# Mutating an antibody Fv against ribosomal protein bS6

The target is bacterial small ribosomal subunit protein bS6: MRRYESVFVINPDLMDAEIEATIDKFTGIISSQDGTLFNRENWGRRKLAYRIQKFTRGYYVLTDFAGEPAVVSELERNYKLDDRIIRFLTIKTSDRVDLEAIKAELAAKPAALPEAEKPADESKTPVPVEAIESSGETPETEV

The starting Fv, with each chain numbered sequentially: VH: QVQLQQWGAGLLKPSETLSLTCGVYGESSFPYFWSWVRQPPGKRLEWIGEIDFFRSTNYHPSLKSRVTISLDMSKNQFSLNLTSVTAADTAVYFCAREYLRIQSSLDPWGQGTLVTVSS VL: DIQMTQSPSFVSASVGDRVTITCRASQGISNYLAWYQQKPGKAPKLVIYAASNLGSGVPSRFSGSGSGTEFTLTISSLQPEDFATYYCQHDYTLISFGQGTKLEIK

Every structure and effect on binding here is a computational prediction, not a measurement.

## VH Arg101 to Gln

Q: Arg101 forms a salt bridge with target Glu41 and touches Trp43 and the Lys109–Leu113 stretch. Would this variant be preferred over the starting design, our first incumbent?

A: No; neither is predicted to bind better. Gln loses the salt bridge but keeps target Trp43, and its backbone hydrogen-bonds to Arg46. VH Phe53 also reaches Trp43 as the pose shifts, perhaps compensating.

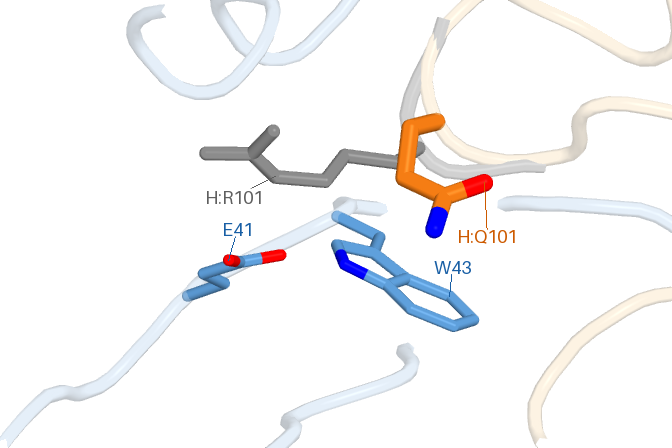
VH Arg101 to Gln near target Glu41 and Trp43, with the old side chain gray, the new orange and target residues blue. Here and below, any dashes link polar atoms that lie close in one sampled model; the text follows the consensus of the predictions, so the two can differ.

## VL Tyr32 to Trp

Q: Tyr32 packs against and hydrogen-bonds to target Arg57. Would this variant outcompete the incumbent?

A: Plausibly not; they are modelled as evenly matched. Trp keeps only the packing, so the hydrogen bond seems dispensable.

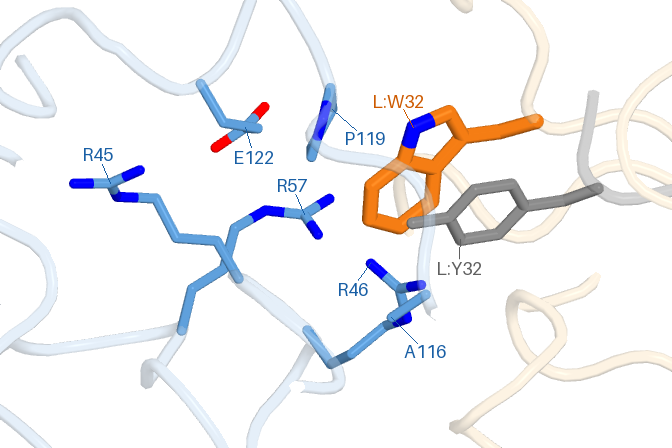
VL Tyr32 to Trp near target Arg45, Arg46 and Arg57.

## VH Glu50 to Gln, VH Asn58 to Phe, VL Ser30 to Tyr

Q: Glu50 forms a salt bridge with target Lys47, Asn58 rests on Ala49, and Ser30 grazes Ala116. Is this variant a gain or a loss?

A: Computationally, a wash. Gln50 hydrogen-bonds to target Lys47, Phe58 adds Pro128, and Tyr30 lies along Ala116–Pro119. VL Asp91 now pairs with target Lys47, possibly replacing the lost salt bridge.

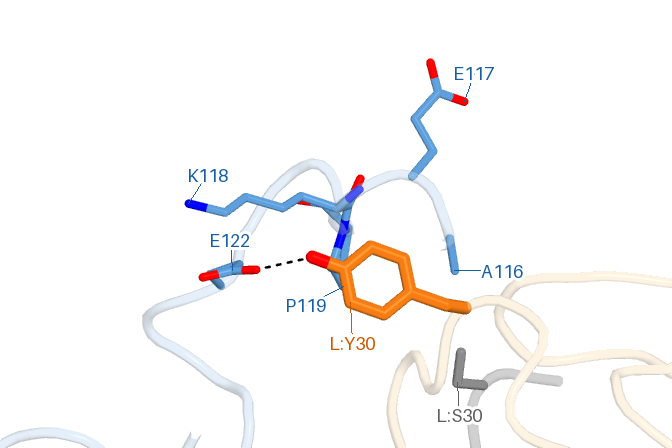
VL Ser30 to Tyr beside target Ala116, Glu117, Lys118 and Pro119.

## VH Phe53 to Tyr, VH Ser56 to Ile, VH Gln103 to Tyr

Q: Phe53 packs on target Val7 and Tyr60, Ser56 hydrogen-bonds to Arg87, and Gln103 touches Leu113. Would this variant be preferred?

A: No, the incumbent is predicted to bind far better. No reliable pose emerges. Burying a hydroxyl at 53 or removing one at 56 could hurt, but no mutation is isolated.

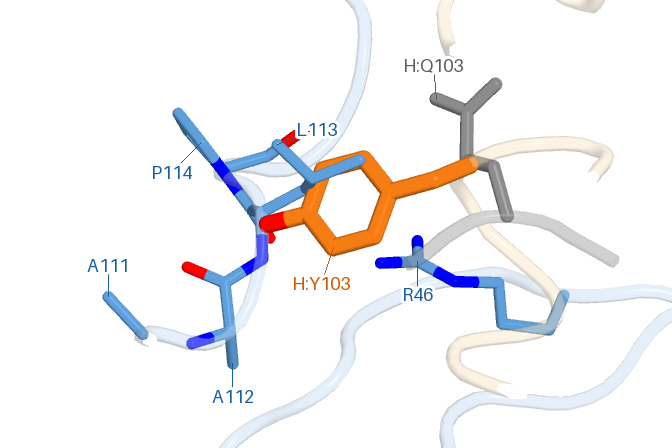
VH Gln103 to Tyr overlaid near target Arg46, Leu113 and Pro114.

## VH Phe30 to Trp

Q: Phe30 lies against target Glu5, Val7, Leu89 and Ile91. Would this variant outcompete the incumbent?

A: Yes, it is predicted to, and becomes the incumbent. Trp keeps all four contacts and hydrogen-bonds to target Glu5. A broad ring with an NH donor likely suits this greasy patch with an acidic edge.

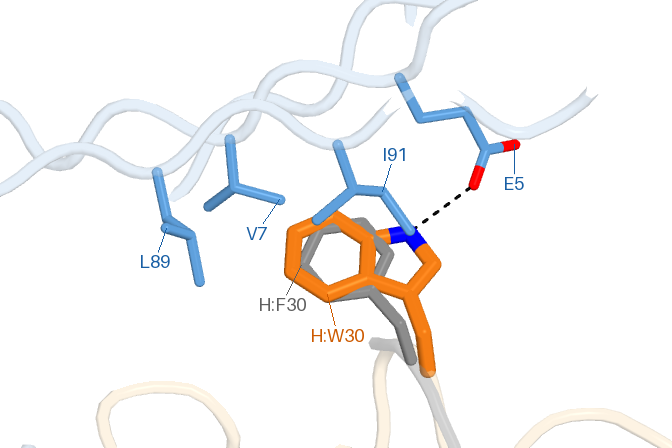
VH Phe30 to Trp among target Glu5, Val7, Leu89 and Ile91.

## VH Phe53 to Arg, VH Glu98 to Lys, VL Ser30 to Val

Q: Phe53 contacts target Val7, Trp43 and Tyr60, Glu98 pairs with Lys47, and Ser30 hydrogen-bonds to the Glu117 backbone. Gain or loss?

A: A large predicted loss, with no dependable pose. Lys98 may repel target Lys47, and Arg53 may bury a charge in a hydrophobic patch.

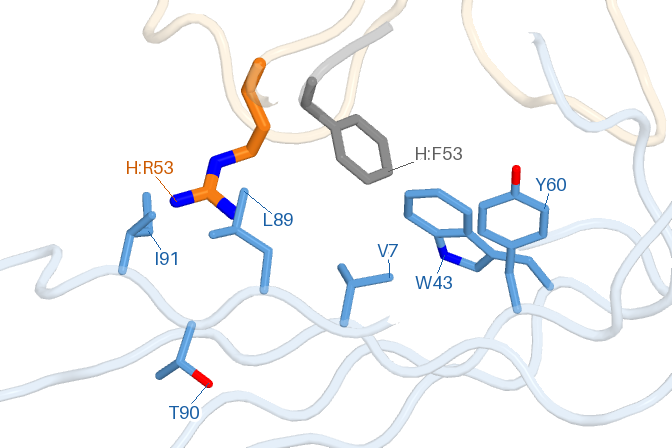
VH Phe53 to Arg overlaid near target Val7, Trp43 and Tyr60.

## VH Phe33 to Leu, VL Asn31 to Tyr, VL Tyr49 to Ala

Q: Phe33 packs on target Lys47 and Ala49, Asn31 on Ala116, and Tyr49 on Leu113. Would this variant be preferred?

A: No; predicted binding is about equal. Leu33 only brushes target Lys47, Tyr31 keeps Ala116, and Ala49 of VL loses contact. VH Leu100 moves against target Lys47, perhaps offsetting the losses.

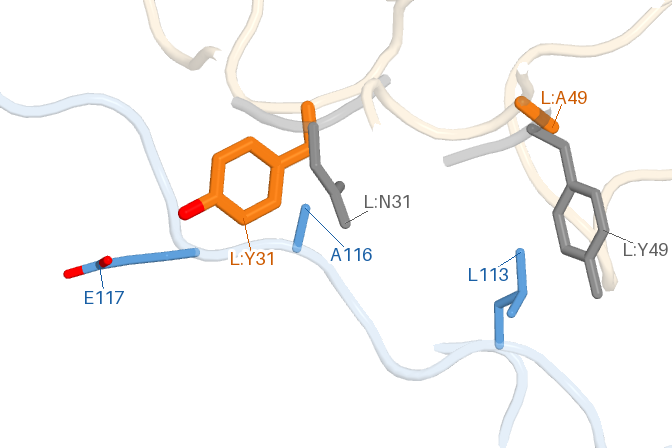
VL Asn31 to Tyr and VL Tyr49 to Ala near target Leu113 and Ala116.

## VH Phe33 to Trp

Q: Phe33 still rests on target Lys47 and Ala49. Would this variant outcompete the incumbent?

A: Yes, by prediction, and it takes over. Trp also reaches target Leu48, probably covering this strand-to-loop turn more fully. In the shifted pose, VH Phe54 gains target Val7, and the VH Arg101 backbone bonds to target Arg46.

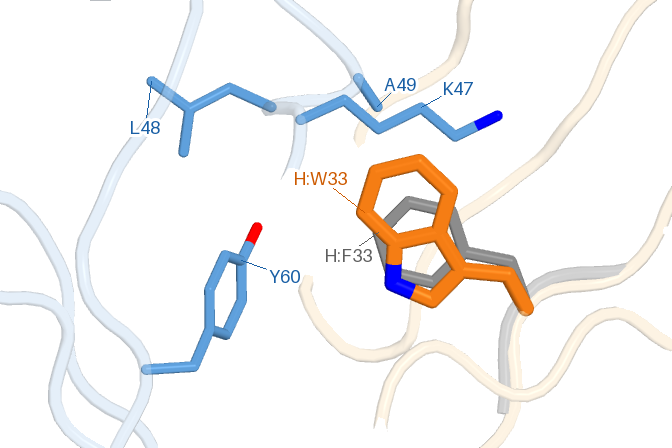
VH Phe33 to Trp beside target Lys47, Leu48 and Ala49.

## VH Asp52 to Phe, VL Tyr32 to Arg, VL Ser96 to Gly

Q: Asp52 touches target Ala49, Tyr32 hydrogen-bonds to Arg57 and the Arg45 backbone, and Ser96 has no lasting contact. Gain or loss?

A: A heavy computed loss, leaving the pose uncertain. Arg32 would face positively charged target residues and Phe52 might crowd the interface; either could contribute.

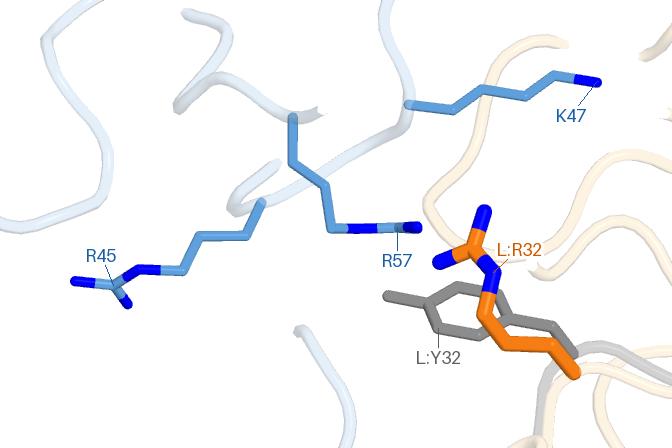
VL Tyr32 to Arg overlaid near target Arg45, Lys47 and Arg57.

## VH Glu50 to Ala, VH Ile102 to Phe, VL Asp91 to Tyr

Q: Glu50 pairs with target Lys47, which Asp91 grazes, while Ile102 brushes Leu113. Would this variant be preferred?

A: No, the incumbent is predicted to bind much better, and the variant has no settled pose. Removing two acids near target Lys47 is a plausible cause, though added bulk may matter too.

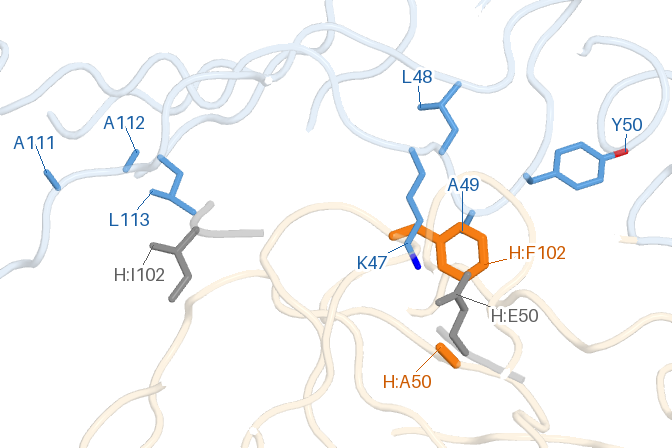
VH Glu50 to Ala and VH Ile102 to Phe overlaid near target Lys47 and Leu113.

## VL Tyr32 to Phe

Q: Tyr32 packs on target Arg57 and hydrogen-bonds to it and the Arg45 backbone. Would this variant outcompete the incumbent?

A: Plausibly not; the predictions are level. Phe gives up both bonds and settles against target Arg46 and Glu115. As with Trp, an aromatic ring seems sufficient.

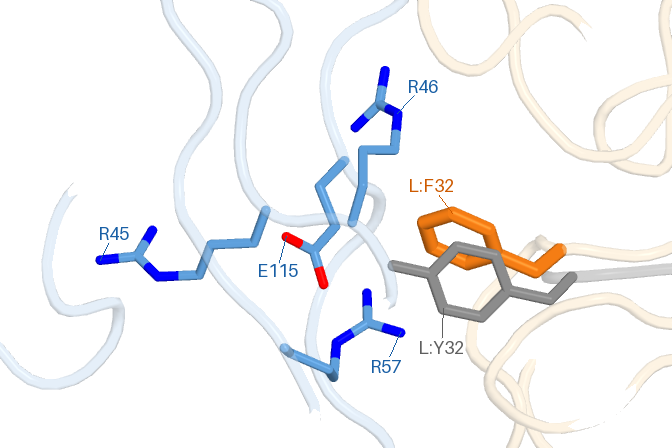
VL Tyr32 to Phe near target Arg45, Arg46, Arg57 and Glu115.

## VL Ser30 to Glu, VL Tyr32 to Phe, VL Leu94 to Lys

Q: Ser30 skims target Ala116 and Glu117, Tyr32 holds Arg45 and Arg57, and Leu94 makes no consistent contact. Gain or loss?

A: A predicted gain, and all three mutations enter the incumbent. The pose changes, with Phe32 on target Arg46 and neither Glu30 nor Lys94 steadily touching the target. Phe32 alone is neutral, and the contacts do not explain the gain.

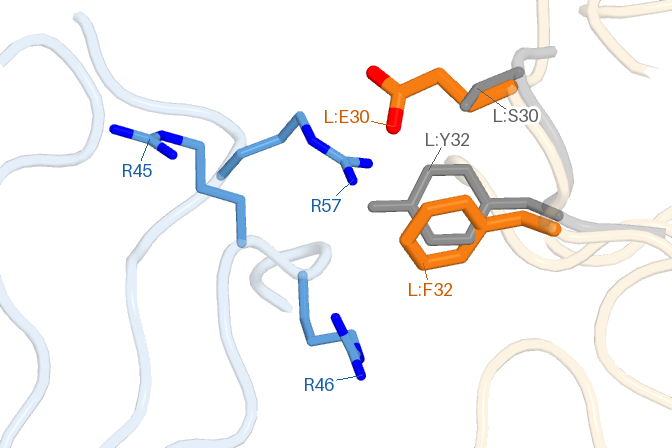
VL Tyr32 to Phe and VL Ser30 to Glu, with target Arg45, Arg46 and Arg57.

## VH Tyr32 to Arg, VH Asp52 to Glu, VH Leu100 to Trp

Q: Tyr32 has no stable target contact. Asp52 touches target Ala49 and pairs with Arg87, while Leu100 nestles among Trp43, Arg46, Lys47 and Tyr60. Would this variant be preferred?

A: No, it is predicted to bind far worse, without a credible pose. Trp100 may overfill a snug site, but the other mutations could share the blame.

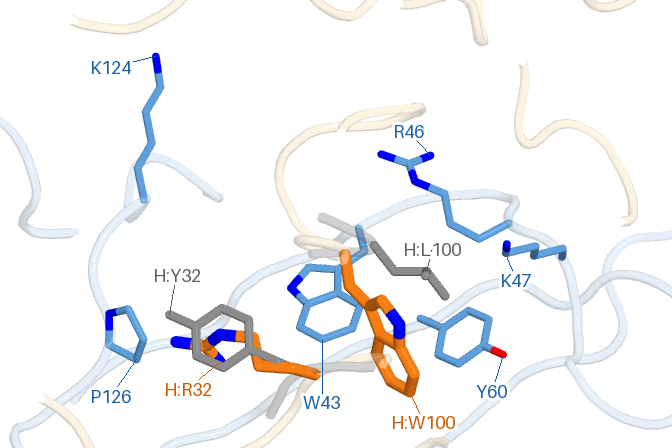
VH Leu100 to Trp and VH Tyr32 to Arg overlaid near target Trp43, Arg46, Lys47 and Tyr60.

## VH Phe54 to His

Q: Phe54 packs against target Val9, Arg87, Phe88 and Leu89. Would this variant outcompete the incumbent?

A: No, it is expected to lose badly, and no convincing pose forms. A smaller, polar ring probably suits this largely hydrophobic patch poorly.

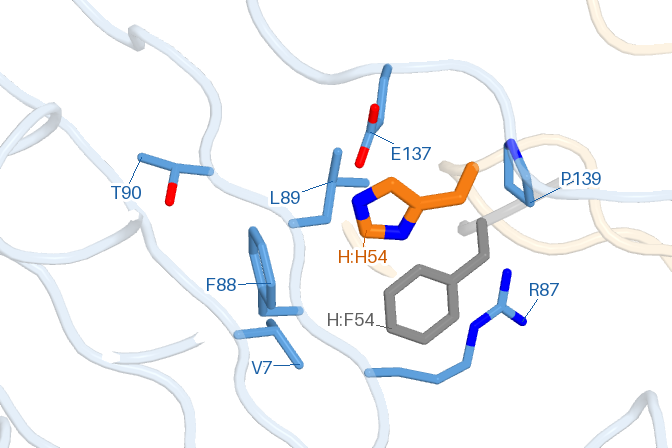
VH Phe54 to His overlaid near target Arg87, Phe88 and Leu89.

## VH Gln103 to Ala

Q: Gln103 now leans on target Arg46. Gain or loss?

A: Seemingly neither, as computed. Ala hardly reaches target Arg46, suggesting this contact contributes little.

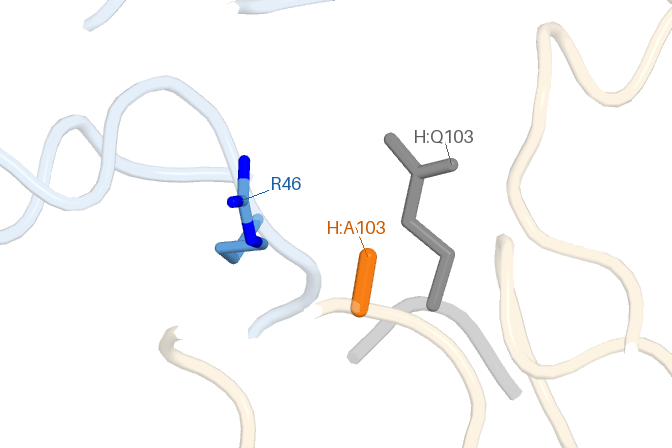
VH Gln103 to Ala beside target Arg46.

## VH Phe54 to Val

Q: Phe54 covers target Val9, Arg87, Phe88 and Leu89. Would this variant be preferred?

A: No, the incumbent is predicted to bind far better. Val keeps only target Arg87 and Leu89, and the shifted pose separates VH Leu100 from target Tyr60. Together with His, this suggests the site needs both size and hydrophobicity.

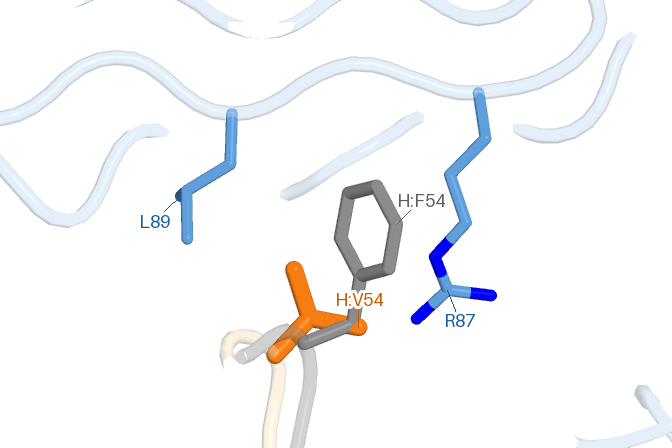
VH Phe54 to Val beside target Arg87 and Leu89.

## VH Trp33 to Tyr

Q: Trp33 spans target Lys47, Leu48 and Ala49. Would this variant outcompete the incumbent?

A: No, it is predicted to lose. Tyr keeps target Lys47 and hydrogen-bonds to Tyr60 but releases Leu48 and Ala49. The new bond apparently cannot replace Trp's wider coverage.

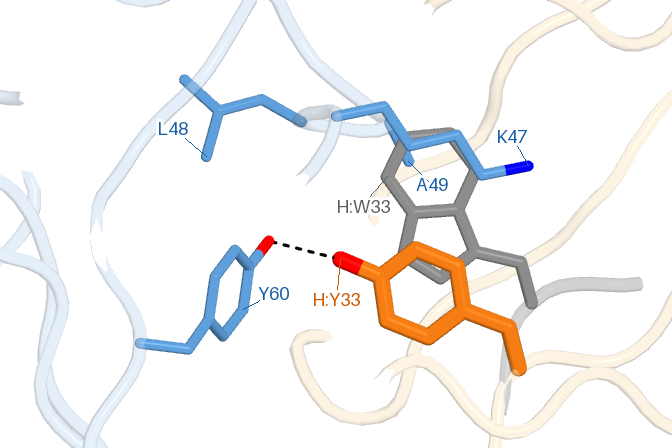
VH Trp33 to Tyr near target Lys47, Leu48, Ala49 and Tyr60.

## The resulting design

The best design carries VH Trp30 and Trp33 with VL Glu30, Phe32 and Lys94. It is predicted to bind far better than the start, with a confidently modelled interface.

Its sequence: VH: QVQLQQWGAGLLKPSETLSLTCGVYGESSWPYWWSWVRQPPGKRLEWIGEIDFFRSTNYHPSLKSRVTISLDMSKNQFSLNLTSVTAADTAVYFCAREYLRIQSSLDPWGQGTLVTVSS VL: DIQMTQSPSFVSASVGDRVTITCRASQGIENFLAWYQQKPGKAPKLVIYAASNLGSGVPSRFSGSGSGTEFTLTISSLQPEDFATYYCQHDYTKISFGQGTKLEIK

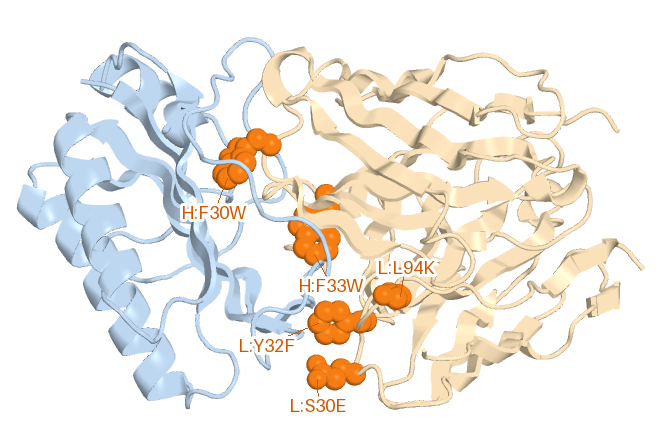
The final complex, with the target pale blue, the binder pale orange and the mutated side chains as orange spheres.

## What bS6 wants from a binder

The predictions favor large aromatics on the target's strands and adjoining loop: VH Trp30 over target Glu5, Val7, Leu89 and Ile91; VH Trp33 along target Lys47–Ala49; and VH Phe54 against target Val9 and Arg87–Leu89. Single mutations support each choice.

Less directly, they favor keeping hydrophobic VH Phe53 and Leu100 around target Trp43 and Tyr60, acidic VH Glu50 and Glu98 at target Lys47, and VH Asp52 and Ser56 at target Arg87. VH 101 and 103 seem more forgiving, and VL 32 accepts Tyr, Trp or Phe. Extra contacts with the target's tail bring no clear predicted benefit.

Avoid smaller or more polar side chains at VH 54, and avoid shrinking VH Trp33. On weaker evidence from combined mutations, also avoid placing positive charge beside the target's basic residues or stripping the acids around its Lys47.